Engineer: The target is the molybdopterin synthase sulfur carrier subunit: MKISILFFGMATDLVDSSSLEIELPNKITVASFKEFLVAEFPELQKMSSYAVAINESYATDDILIKENDVIAIIPPVSGG

The starting minibinder is: MSEEEKALMEVLDSLGEEIKNNPPLVRELKKSMKKAKKIIRLMSKEDMENLIIMVKLAKGIESEELKVKAFRVALFVLDRDYELVMAKERANQ

The two are predicted to dock like this:
């Protein structure tokens, strides 16, 4: 299963990239996907929270990621 | 037109050429470009540079549908941030 991941804000610095295309063995939940990302990019643990969007919708942890989904990793907005 | 705005439009036009044999996707891209033009005036240089990079990376995706979807997702995220800024400005006026 191929998916595209877009990183925003400080996530781009932690991953050293703005996007990735990765291949997953099976459909996985957002929760499992977050665990996979931290395993690939341990620096992401520095973000205590972030939002995940699938396509043009925010996703909860129980949502399944499917083939051809575009995932956005959105860190919290800075207060300024 | 700023240099960053010009660069973004050129990359988006290039994406349009890559998908020109798929008219429904071209139509979706043009709608998103129109929306992007409204937001660009509010974007910082850093945000605009990041969007340009994301569009260039989207062009590297093999699927034409995913190229357009990736741009739309990036725009969706940036649009949310600028909607918050605009809402604050209206509340102050």
């Amino acid at each position: 299963m191929k998916i595209s991941i877009l990183f925003f804000g400080m996530a781009t610095d932690l991953v050293d990239s703005s996007s990735l295309e990765i291949e997953l063995p099976n459909k996985i939940t957002v929760a499992s996907f977050k665990e996979f990302l931290v395993a690939e990019f341990p620096e992401l643990q520095k973000m205590s929270s972030y939002a995940v969007a699938i396509n043009e919708s925010y996703a909860t942890d129980d949502i399944l990621i499917k083939e051809n989904d575009v995932i956005a990793i959105i860190p919290p907005v800075s207060g300024g | 037109m700023s240099e960053e705005e010009k660069a973004l439009m050129e990359v988006l036009d290039s994406l349009g050429e890559e998908i020109k044999n798929n008219p429904p996707l071209v139509r979706e891209l043009k709608k998103s470009m129109k929306k992007a033009k409204k937001i660009i005036r509010l974007m910082s240089k850093e945000d605009m540079e990041n969007l340009i990079i994301m569009v260039k990376l989207a062009k590297g995706i093999e699927s034409e549908e995913l190229k357009v979807k990736a741009f739309r997702v990036a725009l969706f995220v940036l649009d949310r941030d600028y909607e918050l800024v605009m809402a604050k400005e209206r509340a102050n006026q």

What does the site offer?

Analyst: The target's strands present hydrophobic L6, F8, V70, A72 and I74, flanked by a polar loop, N55 to Y58, and a tail ending at G80. All structures and binding effects here are computed and await experimental testing. Swapped residues belong to the binder, and the partners they touch belong to the target.

Engineer: What do V73->Y and F76->D do in helix 4?

Analyst: The start, our initial reference, has no reliable pose to show contacts. The pair is predicted to be harmful, and the variant is equally hard to place.

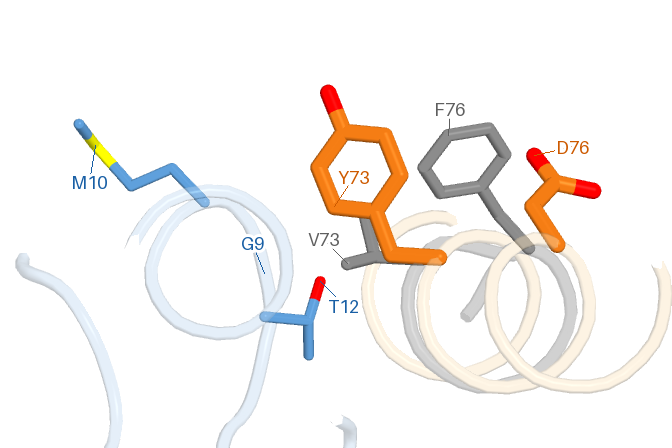
V73->Y and F76->D near target G9, M10 and T12, with the old binder overlaid on the new pose, old side chains gray, new ones orange and target residues blue. Each close-up shows one of several predicted models, with close polar atoms joined by dashes; the text follows the consensus of the predictions, so the two can differ.

Engineer: And K69->R with F76->L?

Analyst: Their original contacts are likewise unknown. This trial is predicted to be very helpful and becomes the reference. R69 hydrogen-bonds to N55, forms a salt bridge with E56 and touches V70, while L76 lies against E56, S57 and Y58. Both may anchor the polar loop, so the credit is shared.

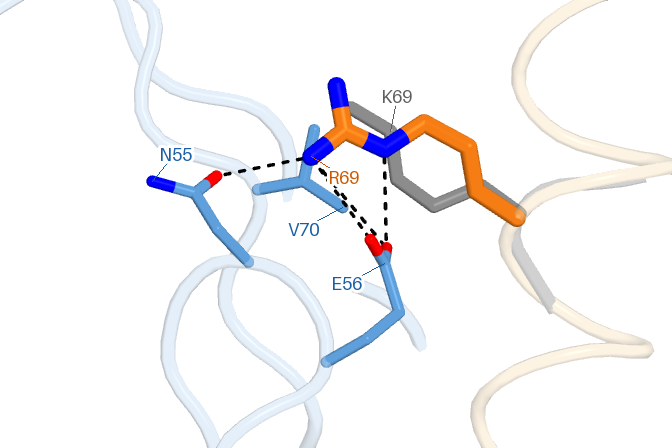
K69->R near target N55, E56 and V70, with the old binder overlaid on the new pose.

Engineer: What about R69->H and R72->K?

Analyst: Both arginines pair with E56. Replacing them is predicted to be very harmful, leaving no dependable pose. Histidine probably lacks the reach, and lysine offers fewer hydrogen bonds.

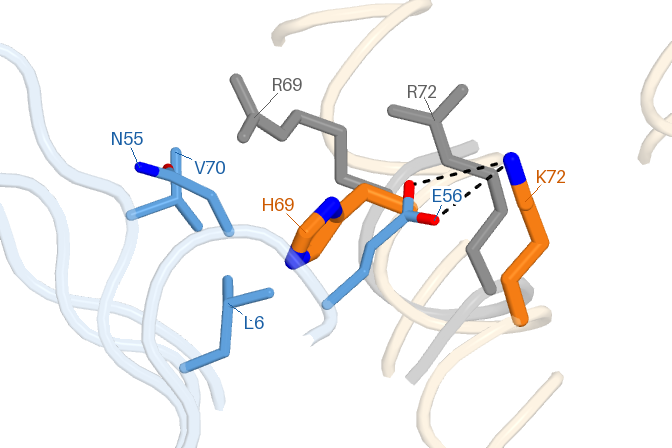
R69->H and R72->K beside target L6, N55, E56 and V70.

Engineer: R69->E with R80->M?

Analyst: R69 holds N55 and E56, and R80, farther along helix 4, touches Y58. The swaps are predicted to be severely harmful. Placement becomes uncertain, plausibly because glutamate repels target E56.

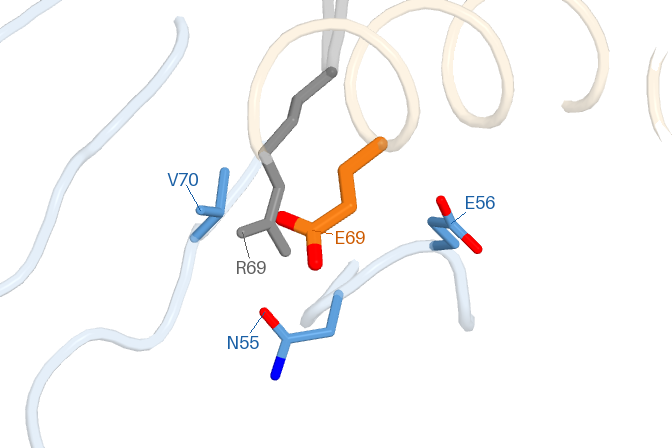
R69->E beside target N55, E56 and V70.

Engineer: How do M54->L and I61->L fare?

Analyst: M54 in helix 3 rests on F8, and I61 in the following loop on S19. Though conservative, the pair is predicted to be very harmful. L54 keeps F8, but L61 moves to L6 and binder L66 loses S4 and L6, suggesting competition for that surface.

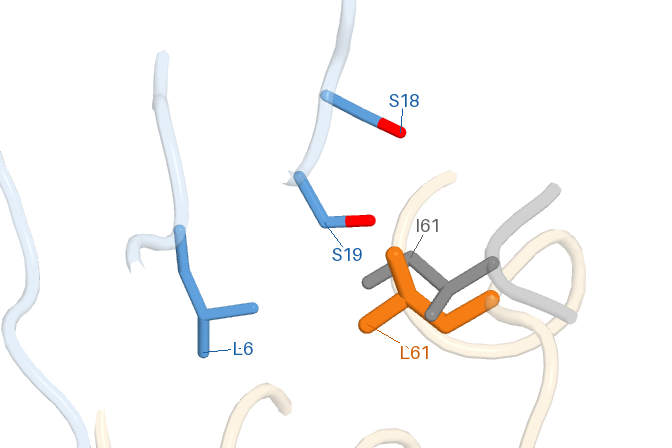
I61->L beside target L6, S18 and S19.

Engineer: And M54->F with L76->K?

Analyst: M54 meets F8, while L76 covers E56 through Y58. This is predicted to be strongly harmful. F54 spreads across L6, F7 and F8, but K76 only grazes the loop, and binder R72 loses its salt bridge as the pose shifts. The added packing apparently cannot compensate.

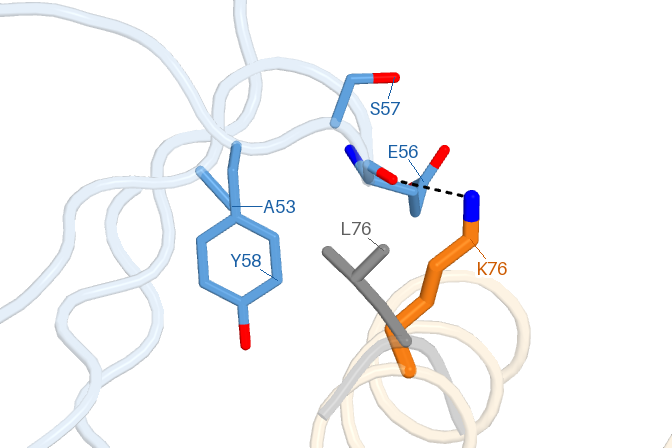
L76->K beside target A53, E56, S57 and Y58.

Engineer: What follows from I61->H and V73->Q?

Analyst: I61 touches S19, and V73 sits on F8, A72 and I74. The trial is predicted to be very harmful. No clear pose emerges, perhaps because burying a polar amide on that hydrophobic patch is costly.

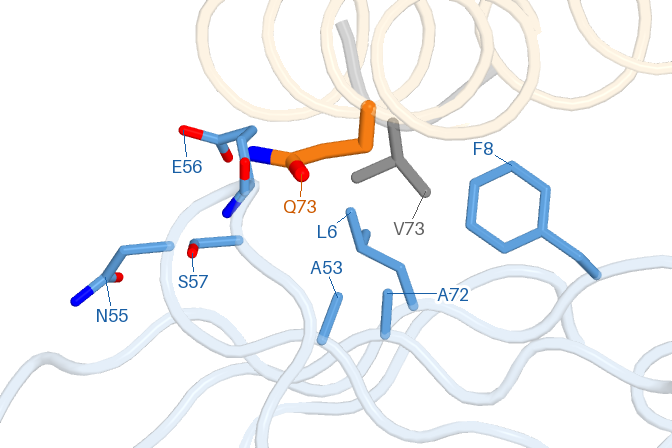
V73->Q overlaid on the earlier pose, near target L6, F8 and A72.

Engineer: L76->R with R80->M?

Analyst: Both old residues contact Y58. Changing them is predicted to be highly harmful, with no trustworthy pose. Disrupted packing around that tyrosine is a possible cause.

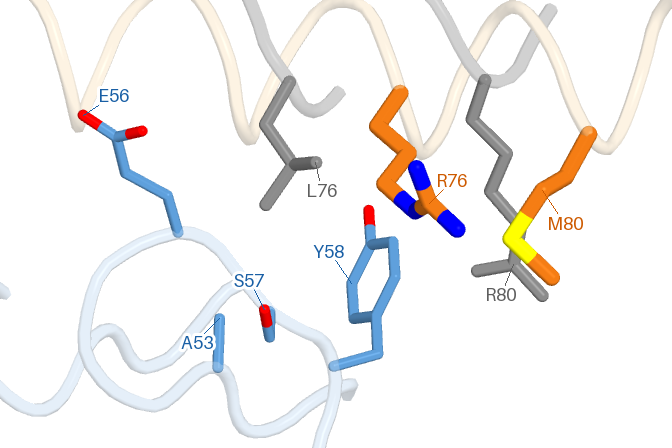
L76->R and R80->M beside target A53, E56, S57 and Y58.

Engineer: How about R69->I and V77->M?

Analyst: R69 engages N55 and E56, and binder V77 touches I74. Together the swaps are predicted to be very harmful. In a shifted pose, I69 adds L6 and M77 adds F8, which probably cannot repay the lost hydrogen bond and salt bridge.

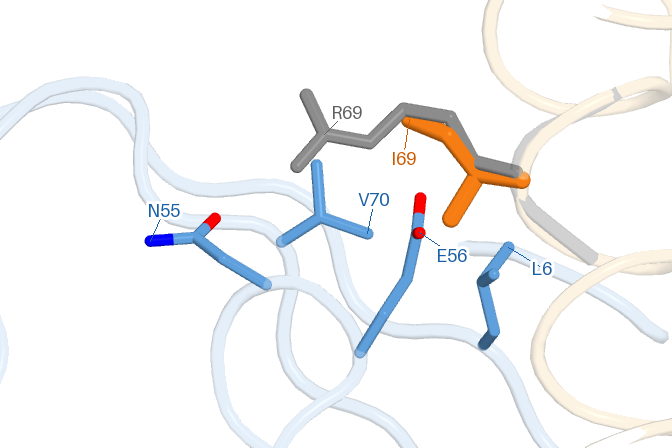
R69->I beside target L6, N55, E56 and V70.

Engineer: And I61->Y with A70->I?

Analyst: I61 meets S19, while A70 in helix 4 skims L6 and F8. The combination is predicted to be severely harmful. Without a credible pose, contacts cannot explain why.

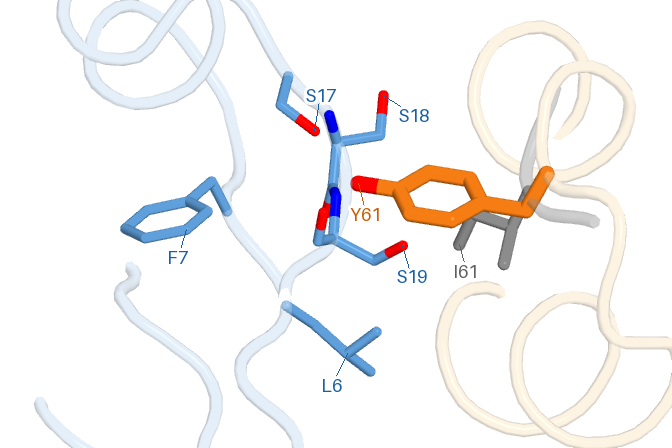
I61->Y overlaid on the earlier pose, near target L6, F7, S18 and S19.

Engineer: What do L66->Q and L76->V do?

Analyst: L66, early in helix 4, covers S4, L6 and V70, and L76 lines the polar loop. Losing both is predicted to be very harmful, and the pose is unresolved. Glutamine may be too polar, or valine too short.

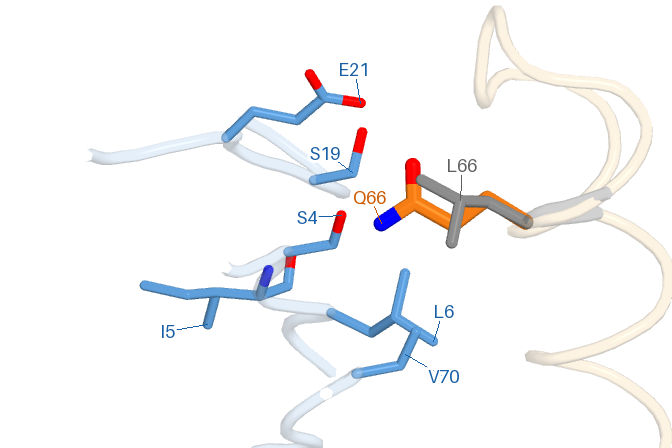
L66->Q overlaid on the earlier pose, near target S4, L6 and V70.

Engineer: What about E5->D, P23->N and E28->R?

Analyst: These positions in helices 1 and 2 make no lasting target contact, yet the trial is predicted to be harmful. The replacements make none either. Binder L57 gains T12 and binder I61 loses S19, but the cause is unclear.

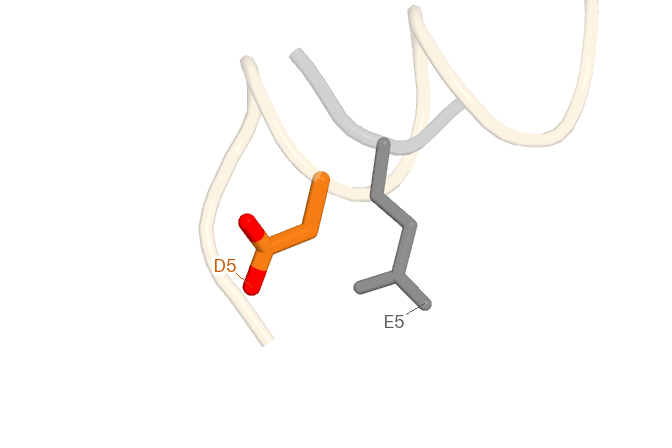
E5->D with the old binder overlaid on the new pose and no target residue close enough to draw.

Engineer: R69->S with R72->Y?

Analyst: Each arginine offsets the charge of target E56. Their removal is predicted to be strongly harmful. No reliable pose remains, consistent with losing both salt bridges.

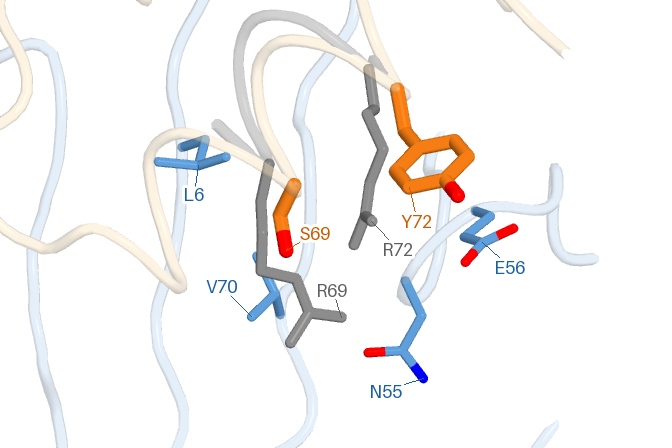
R69->S and R72->Y beside target L6, N55, E56 and V70.

Engineer: And R69->F with L76->V?

Analyst: R69 and L76 together span N55 through Y58. This pair is predicted to be very harmful, leaving placement uncertain. Phenylalanine cannot supply arginine's polar bonds, and valine may fall short of the loop.

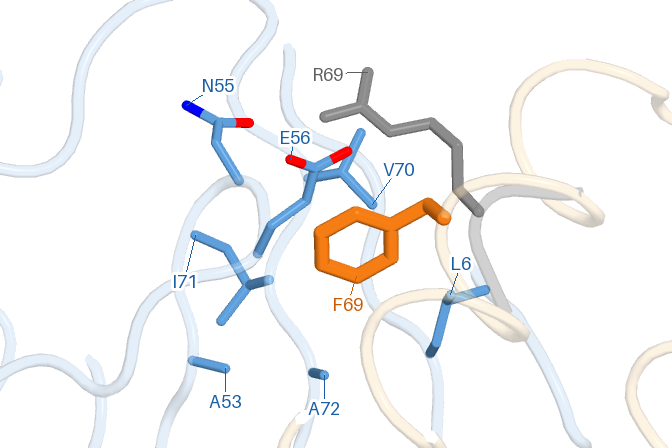
R69->F beside target L6, N55, E56 and V70.

Engineer: How do L76->Q and V77->F fare?

Analyst: L76 lies along E56 through Y58, and binder V77 against I74. The swaps are predicted to be harmful. The pose shifts, F77 reaches target P75 and V77, and binder S44 and D47 bond to S78. However, Q76 only brushes the loop and binder R72 loses its salt bridge, seemingly a poor trade.

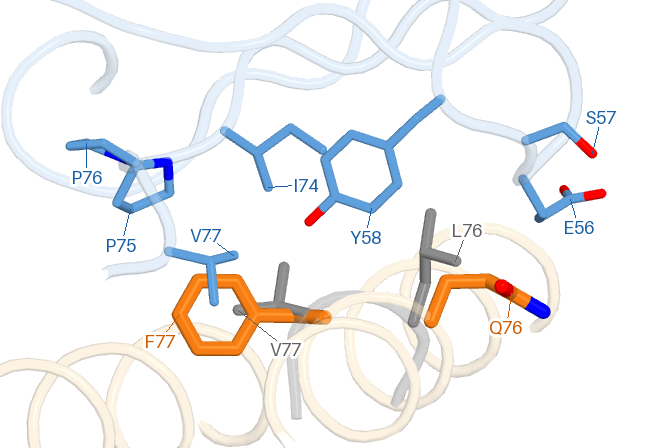
V77->F and L76->Q beside target E56, Y58, I74, P75 and V77.

Engineer: What about L57->D and A70->Y?

Analyst: L57 in helix 3 lightly touches T12 and S18, as A70 does L6 and F8. The pair is predicted to be helpful, and both swaps enter the reference. D57 merely grazes S18, whereas Y70 covers L6, F8 and S18 and hydrogen-bonds to the F7 backbone. Tyrosine may fill spare room, though its effect is not isolated.

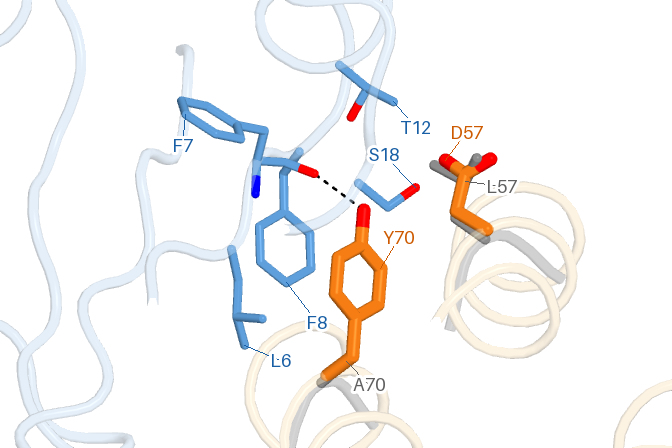
A70->Y and L57->D beside target L6, F7, F8, T12 and S18.

Engineer: And Y70->A, V77->T and D81->I?

Analyst: Y70 has those contacts around F8, binder V77 touches I74, and D81 in helix 4 has no steady partner. This trial is predicted to be very helpful and becomes the reference. The pose shifts, with A70 on F8, T77 making only light contact and I81 against target V77. Binder S44 and D47 hydrogen-bond to S78. Smaller side chains may let the binder settle toward the tail, but no single swap can claim the gain.

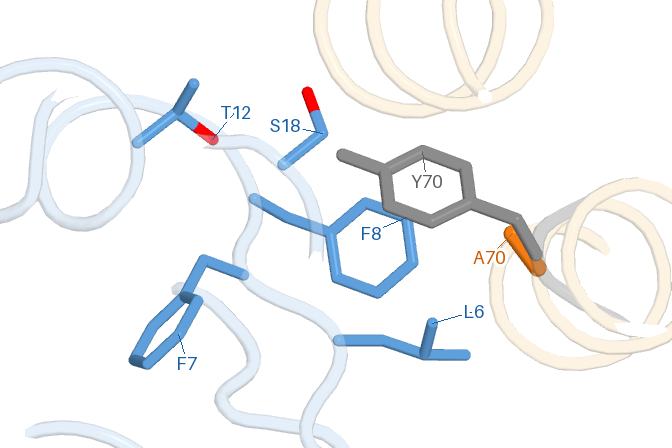
Y70->A beside target L6, F7, F8, T12 and S18.

Engineer: M54->L with L84->S?

Analyst: M54 now spans F8, I74 and P75, and L84, late in helix 4, touches target V77 and G79. The change is predicted to be harmful. L54 loses I74, and S84 meets only S78. Reduced hydrophobic packing probably outweighs new hydrogen bonds from binder T77 and R80.

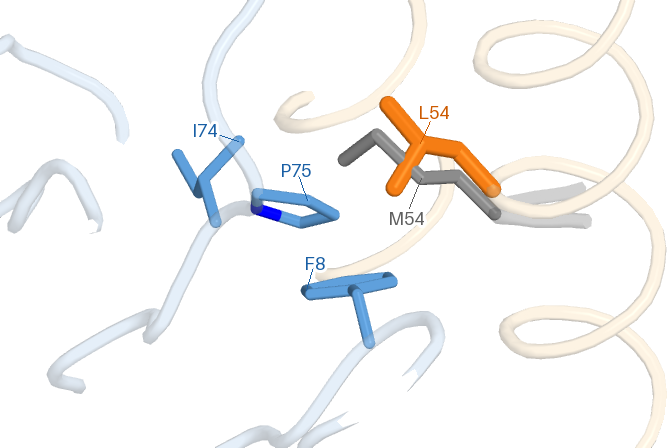
M54->L beside target F8, I74 and P75.

Engineer: And R69->Y with L84->S?

Analyst: R69 holds N55, E56 and V70, while L84 rests on the tail. These swaps are predicted to be very harmful. Y69 hydrogen-bonds to the backbones of those same partners but forms no salt bridge, and S84 again meets S78. Lost charge pairing and tail packing may both contribute.

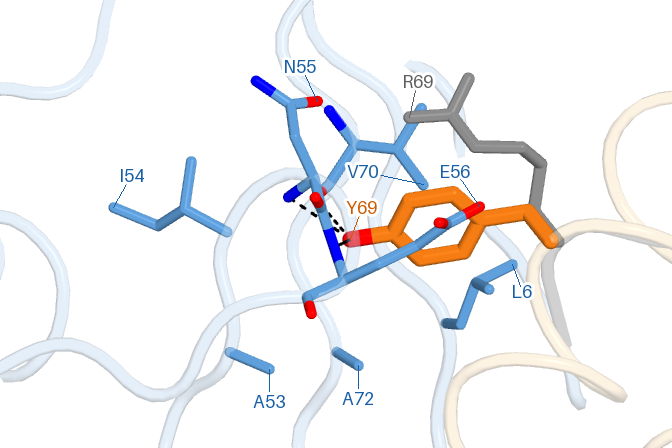
R69->Y beside target L6, N55, E56 and V70.

Engineer: Which design ranks best overall?

Analyst: The one carrying L57->D, K69->R, F76->L, V77->T and D81->I, predicted to bind far better than the start: MSEEEKALMEVLDSLGEEIKNNPPLVRELKKSMKKAKKIIRLMSKEDMENLIIMVKDAKGIESEELKVRAFRVALLTLDRIYELVMAKERANQ

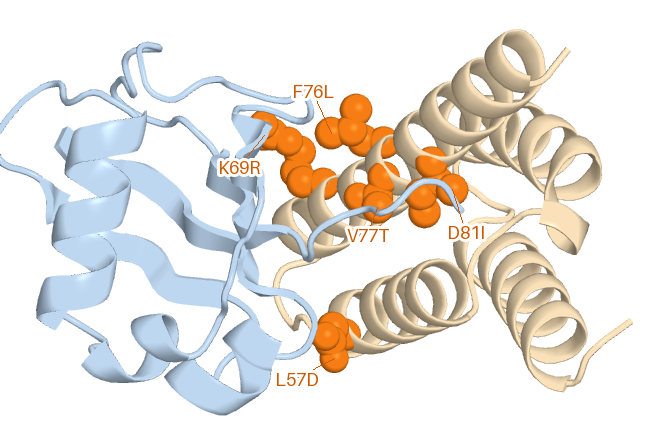
The final complex, with the target pale blue, the binder pale orange and side chains differing from the start as orange spheres.

Engineer: So what does this target want from a binder?

Analyst: The predictions favor a hydrophobic center with polar edges. Binder M54, L66 and V73 cover the strands around target L6, F8 and I74, with a small A70 in this pose. At the target's polar loop, they favor binder R69 bonded to N55 and E56, supported by binder R72, L76 and R80.

The target's tail is best matched by nonpolar I81, L84 and V85 on the binder, plus hydrogen bonds from its S44, D47 and K88. Binder D57 adds hydrogen bonds to target T12 and the G9 backbone.

Because swaps come in groups, individual preferences remain inferences. Still, the predictions argue against replacing binder R69, L76, M54 or I61, putting polar side chains at binder positions 66, 73 or 84, or gaining contacts elsewhere at the expense of the loop around target E56.